# Fitting a helical minibinder to a Staphylococcus nuclease

A surface that mixes aromatic rings and aliphatic side chains with arginines and amides poses a chemical problem: a binder must cover the nonpolar groups without stranding the polar ones away from water. The target here, a type I site-specific deoxyribonuclease from Staphylococcus, presented such a surface.

Target sequence: MVYQSEFALETEMMEQLKSNGYETVTIRDEQQLLDNFRSILNERHADKLNGHPLTDKEFQRLLTMINGKGIFESARILRDKMSLKRDDESEVYLSFWDTRNWCQNKFQITNQVSVDDTYKARYDVTILINGLPLVQIELKRRGIDINETFNQVMRYRKQNYTGLFHYIQLFIICKYQNNHLYSFEVV

Starting 65-residue minibinder: GESFYEVFEEMLKEFDGLSKPEQILALIKLVEIIYEYFEENSDEEEFEDYFDAIKSFLKKVKLVN

Predicted complex (target, then binder):
Amino acid sequence: MVYQSEFALETEMMEQLKSNGYETVTIRDEQQLLDNFRSILNERHADKLNGHPLTDKEFQRLLTMINGKGIFESARILRDKMSLKRDDESEVYLSFWDTRNWCQNKFQITNQVSVDDTYKARYDVTILINGLPLVQIELKRRGIDINETFNQVMRYRKQNYTGLFHYIQLFIICKYQNNHLYSFEVV
Amino acid sequence: GESFYEVFEEMLKEFDGLSKPEQILALIKLVEIIYEYFEENSDEEEFEDYFDAIKSFLKKVKLVN
């Protein structure tokens, strides 16, 4: 199937994205993903948190509120502020993106290999927006299998997304030919 | 309707002034707004027509130069 060095092409894709304003980050497992998200959430809401970052209990409560949602409820959560009760019984309103002050968002990329201990992970690039995985980018050889791309996206939504990856909103295919990146296409 | 068109055009105006990463977030927001509008107010055929139009427009989005 893949006999070209997709690692070299993936590295070039990461460099092109970085040169266009994305910050690279290493995310090797779900705990690192959650730690990154928590850190960014605390940073973005520092004033509203009055200098007291979310406690482990508060963050776990937040995760319970946002995990396992269907596509429509996830979309609503992204658009709306979320009310979270703090350990001292006060409430804070958290946002997951900022479309009034676009520069306040943190844009990261990671070429995390999502490891299932049973299977070799695919080489993928994930765009994290404010610590949430919202965009998945995959390398595909130009012209190799159009139906395979569609079927792969449908499988990802049904069976392979866990935790925060349920929030993926866009799939982008980065096509290559002759060891050169060719195009980026949204599915 | 009219509300949908006005929202769509406003997002397009903001789109050109954004950085490449910000354009991706704007695209995600636009898709979510459109999806909500049509899921609540449109039959399946009208939804597909608008979605197809938006997909052709969204192909103009470039992650990189």
């Amino acid at each position: 199937m893949v006999y070209q060095s997709e690692f070299a092409l993936e590295t070039e894709m990461m460099e092109q994205l970085k040169s266009n304003g994305y910050e690279t980050v290493t995310i090797r497992d779900e705990q690192q993903l959650l730690d990154n998200f928590r850190s960014i959430l605390n940073e973005r809401h520092a004033d509203k948190l009055n200098g007291h970052p979310l406690t482990d209990k508060e963050f776990q409560r937040l995760l319970t509120m946002i995990n396992g949602k269907g596509i429509f409820e996830s979309a609503r959560i992204l658009r709306d502020k979320m009310s979270l009760k703090r350990d001292d019984e006060s409430e804070v309103y958290l946002s997951f993106w900022d479309t009034r002050n676009w520069c306040q968002n943190k844009f990261q990329i990671t070429n995390q290999v999502s490891v299932d201990d049973t299977y070799k992970a695919r080489y993928d690039v994930t765009i994290l927006i404010n610590g949430l995985p919202l965009v998945q980018i995959e390398l595909k050889r130009r012209g190799i299998d159009i139906n395979e791309t569609f079927n792969q996206v449908m499988r990802y939504r049904k069976q392979n997304y866990t935790g925060l990856f349920h929030y993926i909103q866009l799939f982008i295919i980065c096509k290559y030919q002759n060891n050169h990146l060719y195009s980026f296409e949204v599915v | 309707g009219e509300s949908f068109y006005e929202v769509f055009e406003e997002m397009l105006k903001e789109f050109d002034g954004l950085s490449k990463p910000e354009q991706i977030l704007a695209l995600i927001k636009l898709v979510e707004i459109i999806y909500e509008y049509f899921e609540e107010n449109s039959d399946e055929e009208e939804f597909e027509d608008y979605f197809d139009a938006i997909k052709s427009f969204l192909k103009k989005v470039k992650l990189v130069n």

All structures and binding effects described here are model predictions, and experiments might show otherwise.

The starting binder laid its second helix across the site, while its C-terminal tail rested against the target's Leu17 and Phe184. Each variant was made from, and compared with, the best design so far, called the incumbent.

## 1. Lys29→Tyr

Lys29, in the binder's second helix, lay against the target's Thr99 and hydrogen-bonded to it. With tyrosine there, the variant ranked better and became the incumbent.

The ring still touched Thr99, without the hydrogen bond, and also reached the target's Trp97. Covering that aromatic side chain probably helped, although other contacts shifted too: the binder's tail gained backbone hydrogen bonds, while its Tyr35 and Glu39 left the target's Phe72.

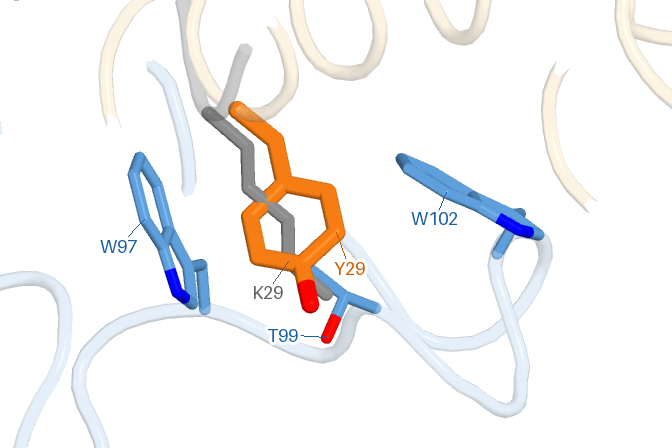
Lys29→Tyr, with the old side chain in gray, the new one in orange, and target residues Trp97, Thr99 and Trp102 in blue. Each close-up shows one of several predicted models, with close polar atoms joined by dashes; the discussion ignores those that don't recur across predictions.

## 2. Pro21→Tyr

Near the start of the second helix, Pro21 nestled against the target's Asn20, Gly21, Tyr22 and Phe107. Predicted affinity was far lower with tyrosine, and the edit was discarded.

No reliable bound structure emerged. A large ring may not have fitted the space that compact proline occupied.

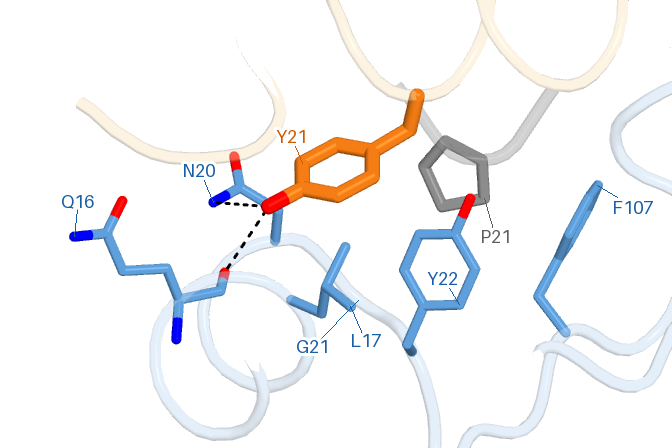
Pro21→Tyr, with target residues including Asn20, Gly21, Tyr22 and Phe107.

## 3. Gly1→Glu

The binder's N-terminal glycine had no lasting contact with the target. The edit was predicted to be neutral and was not kept. Glutamate found no partner either, which likely explains the indifference.

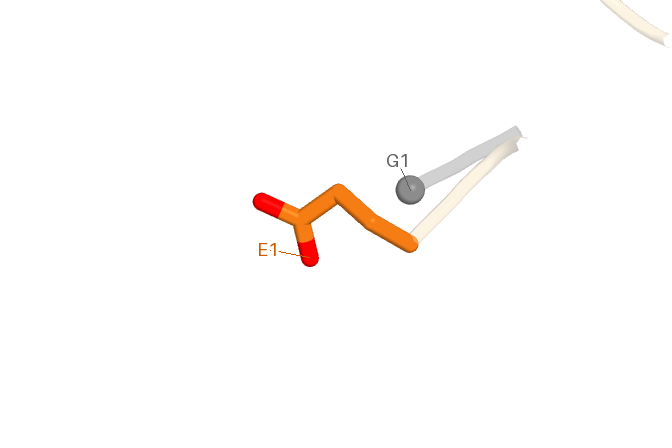
Gly1→Glu, with no target residue near enough to be drawn.

## 4. Tyr35→Asn

In the incumbent, Tyr35 of the second helix no longer touched the target consistently. The asparagine variant ranked about the same, so tyrosine stayed. Asn35 was equally unengaged, suggesting that the ring had been contributing little.

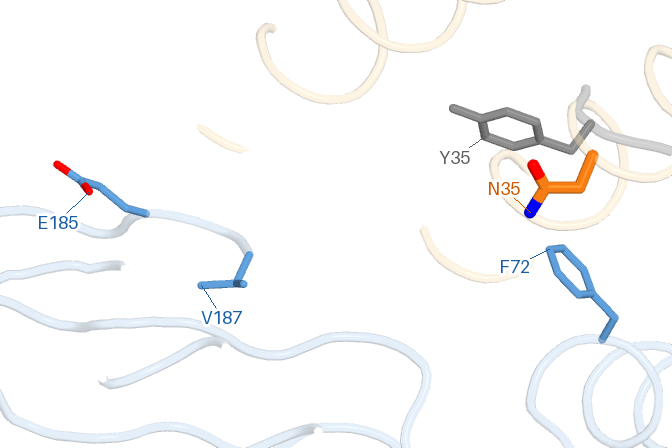
Tyr35→Asn, with target residues Phe72, Glu185 and Val187.

## 5. Ile28→Tyr, Tyr29→Met and Leu58→Ser

The binder's Ile28 touched the target's Trp97, Gln169 and Leu170, and its Tyr29 touched Trp97 and Thr99. Leu58, in the third helix, had no stable partner. Together the edits left predicted affinity essentially unchanged, and none was retained.

Tyr28 added contacts with the target's Leu78 and Leu134 and a hydrogen bond to the backbone of Tyr167. Met29 extended to the target's Trp102, and Ser58 met its Val186. These added contacts did not explain the result; gains and costs may have cancelled.

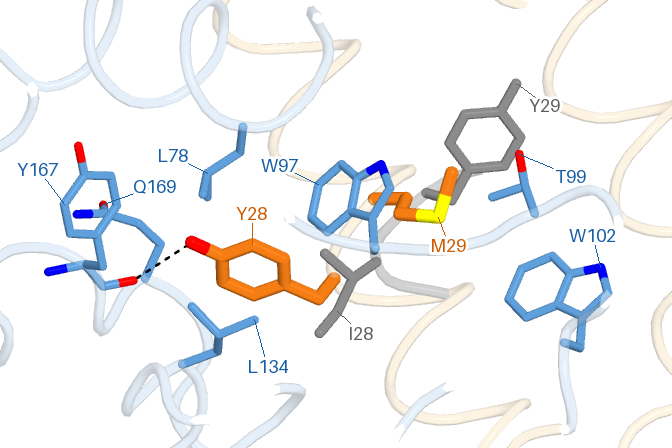
Ile28→Tyr and Tyr29→Met, with target residues including Leu78, Trp97, Trp102 and Tyr167.

## 6. Glu14→Asp, Glu32→Gln and Tyr35→Trp

Glu14, in the first helix, grazed the target's Trp102. In the second helix, Glu32 lay against the target's Ala75 and Arg79, while Tyr35 remained unengaged. The combination ranked worse and was dropped.

Gln32 hydrogen-bonded to the target's Arg79 and Gln169, and Trp35 reached its Phe72. However, the shorter Asp14 lost touch with Trp102, and the binder's Glu36 no longer packed against Arg79. Such losses may have outweighed the gains, but no single edit could be blamed.

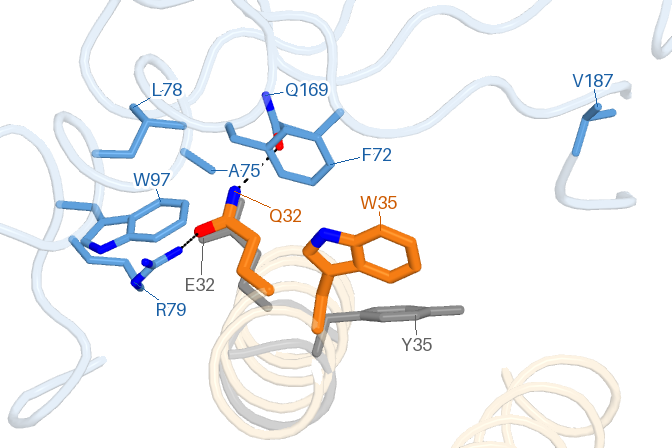
Glu32→Gln and Tyr35→Trp, with target residues including Phe72, Ala75, Arg79 and Gln169.

## 7. Tyr35→Lys, Lys55→Asp and Leu58→Ala

Neither Tyr35 nor the third-helix residues Lys55 and Leu58 held a persistent contact with the target. This set was predicted to be beneficial, and all three edits entered the incumbent.

Lys35 ran along the target's Ile71, Phe72 and Ala75 and hydrogen-bonded to Gln169, despite the like charge of nearby Arg157. Lysine can suit such a patch because its hydrocarbon stem covers nonpolar surface while its amino group reaches an acceptor. Asp55 and Ala58 remained unengaged, making Lys35 a plausible source of the gain, though it was never tested alone.

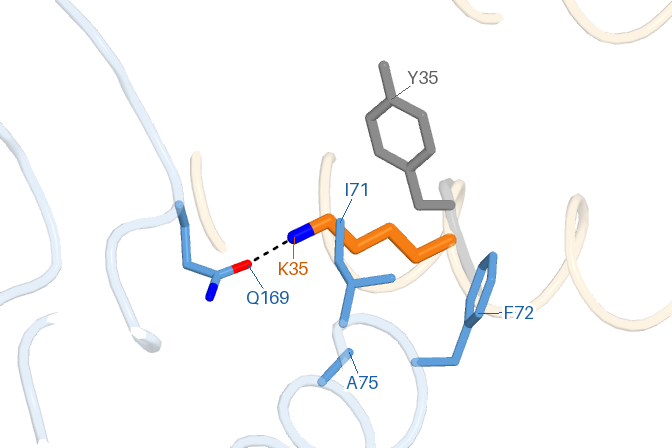
Tyr35→Lys, with the old binder laid onto the new pose beside target residues Ile71, Phe72, Ala75 and Gln169.

## 8. Glu39→Asp

Glu39, late in the second helix, now rested on the target's Phe72. Shortening it was predicted to be neutral, and the incumbent stood. Asp39 preserved both the charge and the contact, so the extra methylene appeared dispensable.

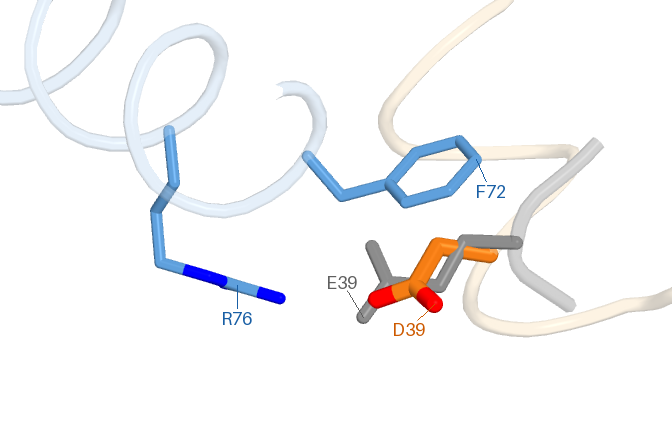
Glu39→Asp, with target residues Phe72 and Arg76.

## 9. Glu32→Lys, Glu36→Phe and Glu39→Lys

Of these binder glutamates, Glu32 touched the target's Ala75, Arg79, Trp97 and Gln169, Glu36 formed a salt bridge with Arg79, and Glu39 met Phe72. Replacing all three lowered predicted affinity, and the variant was set aside.

Phe36 spread over the target's Phe72, Ala75, Arg76 and Arg79, but the salt bridge was gone. Lys32 hydrogen-bonded to Gln169, while the binder's Lys35 lost its own bond to that residue and part of its packing. This disruption, or the added positive charge near the target's arginines, could account for the decline.

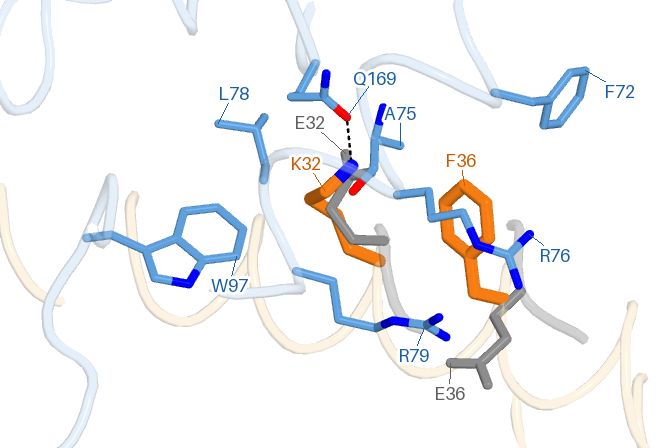
Glu32→Lys and Glu36→Phe, with target residues including Phe72, Arg76, Arg79 and Gln169.

## 10. Ile33→Leu

Ile33, in the second helix, only brushed the target's Arg79. The leucine variant ranked level with the incumbent and was not adopted. Leu33 made the same glancing contact, so side-chain branching seemed to matter little here.

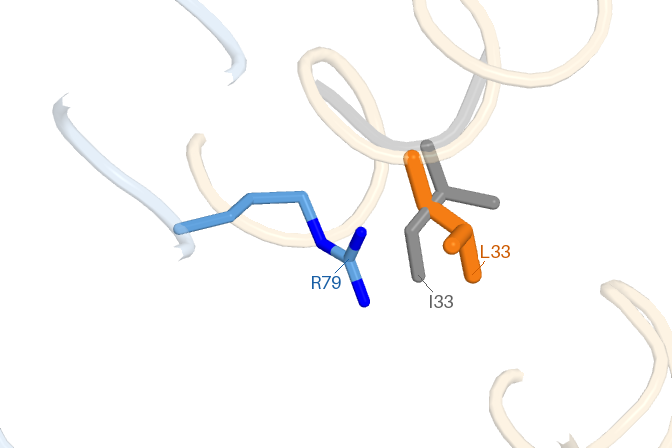
Ile33→Leu, with target residue Arg79.

## 11. Pro21→Tyr, Tyr29→Asn and Val64→Ile

Pro21 sat against the target's Asn20, Gly21, Tyr22 and Phe107. The binder's Tyr29 covered Trp97 and Thr99, and Val64 in its tail touched Gln16 and Leu17. The variant ranked far worse and was rejected.

Its placement on the target was too uncertain to interpret. Pro21→Tyr had caused a similar fall alone and was probably sufficient, leaving the effects of the other edits unknown.

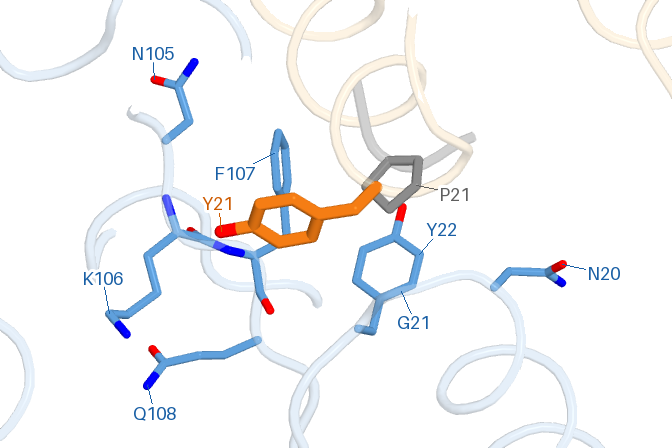
Pro21→Tyr, with the variant laid onto the earlier design's pose near target residues including Asn20, Gly21, Tyr22 and Phe107.

## 12. Val64→Lys

Val64 leaned on the target helix bearing Gln16 and Leu17. Lysine was predicted to be deleterious, so valine remained.

Lys64 kept Gln16, reached the target's Phe184 and hydrogen-bonded to the backbone of Leu181 and Tyr182, but left Leu17. Farther away, the binder's Glu14 lost a hydrogen bond to the target's Trp102. The new bonds may not have repaid the cost of bringing a charge against largely nonpolar surface.

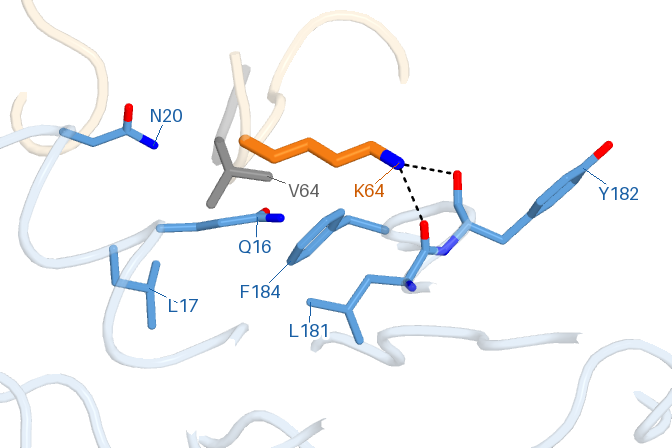
Val64→Lys, with target residues including Gln16, Leu17, Leu181, Tyr182 and Phe184.

## 13. Asn65→Leu

The binder's C-terminal Asn65 made only faint contact with the target's Gln16 and Asn20. Predicted affinity was lower with leucine, and the incumbent was unchanged.

Leu65 settled against the target's Leu17, Ile137, Ile172 and Phe184, and its backbone hydrogen-bonded to Gln16 and Asn20. Yet the binder's Glu14, Glu32 and Lys35 each lost contacts. Seating the new leucine may have shifted the binder at the expense of its helices.

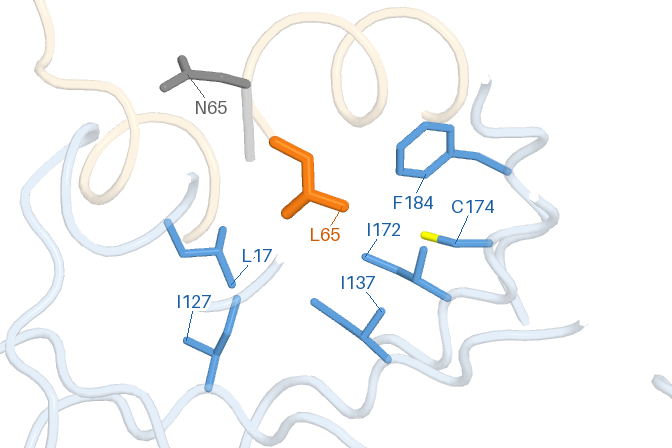
Asn65→Leu, with the old binder laid onto the new pose near target residues including Leu17, Ile137, Ile172 and Phe184.

## 14. Glu36→Ile

Glu36, in the second helix, lay along the target's Arg79 and formed a salt bridge with it. Isoleucine gave higher predicted affinity and was carried forward.

Ile36 contacted the target's Ala75, Arg76 and Arg79, and the binder's Ile33 now packed against Arg79 too. Arginine has a hydrocarbon stem beneath its charged tip, and covering those stems was probably worth more than a salt bridge competing with water. Phenylalanine had reached the same patch in variant 9, where the accompanying lysines obscured its own effect.

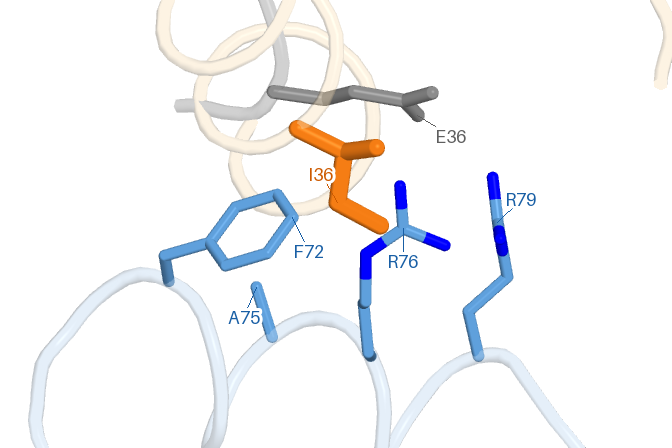
Glu36→Ile, with target residues Phe72, Ala75, Arg76 and Arg79.

## 15. Glu32→Val, Ile34→Tyr and Glu39→Asp

Along the second helix, Glu32 touched the target's Ala75, Leu78, Trp97 and Gln169, Ile34 had no regular partner, and Glu39 met the target's Phe72. The variant ranked better and became the incumbent.

Val32 retained all but Leu78 without placing a carboxylate among mostly nonpolar neighbors. Asp39 added a salt bridge to the target's Arg76, Tyr34 stayed unengaged, and the binder's Ile28 and Phe38 gained contacts with Val135 and Phe72, respectively. The earlier neutrality of Glu39→Asp hinted at a role for valine, but the background had changed, so credit could not be assigned.

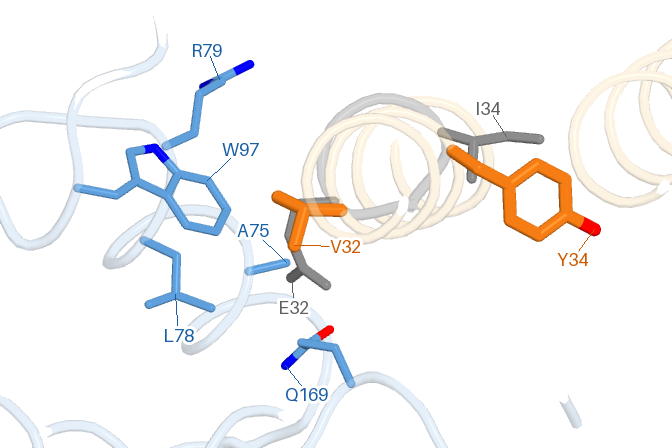
Glu32→Val and Ile34→Tyr, with target residues Ala75, Leu78, Arg79, Trp97 and Gln169.

## What the target wants from a binder

Variant 15 was the best overall and ranked far better than the start. It carried Lys29→Tyr, Glu32→Val, Ile34→Tyr, Tyr35→Lys, Glu36→Ile, Glu39→Asp, Lys55→Asp and Leu58→Ala.

Final sequence: GESFYEVFEEMLKEFDGLSKPEQILALIYLVVIYKIYFDENSDEEEFEDYFDAIDSFAKKVKLVN

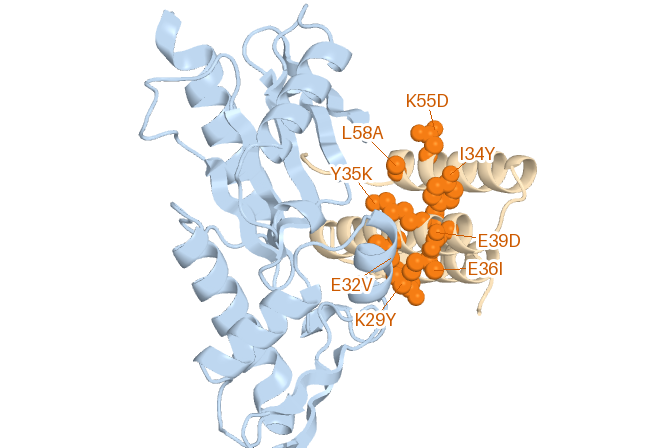
The final complex, with the target in pale blue, the binder in pale orange, and side chains that differ from the start as orange spheres.

The predictions favored a largely nonpolar face on the binder's second helix. Compact Pro21 fitted the target's loop, Leu25 and Ile28 covered the region around its Trp97, and aromatic Tyr29 extended that cover. Farther along, the favored arrangement placed branched aliphatic residues at 32 and 36, lysine at 35 to reach the target's Gln169, and acids at 39 and 40 beside its Arg76, though among these only the gain at 36 was isolated. In the tail, the predictions favored keeping nonpolar Leu63 and Val64 followed by polar Asn65.

They disfavored a bulky ring at 21, lysine at 64, leucine at 65, and the combined replacement of the acids near the target's arginines with lysines and phenylalanine. Added local contacts were a poor guide to predicted affinity when others were lost elsewhere on the interface.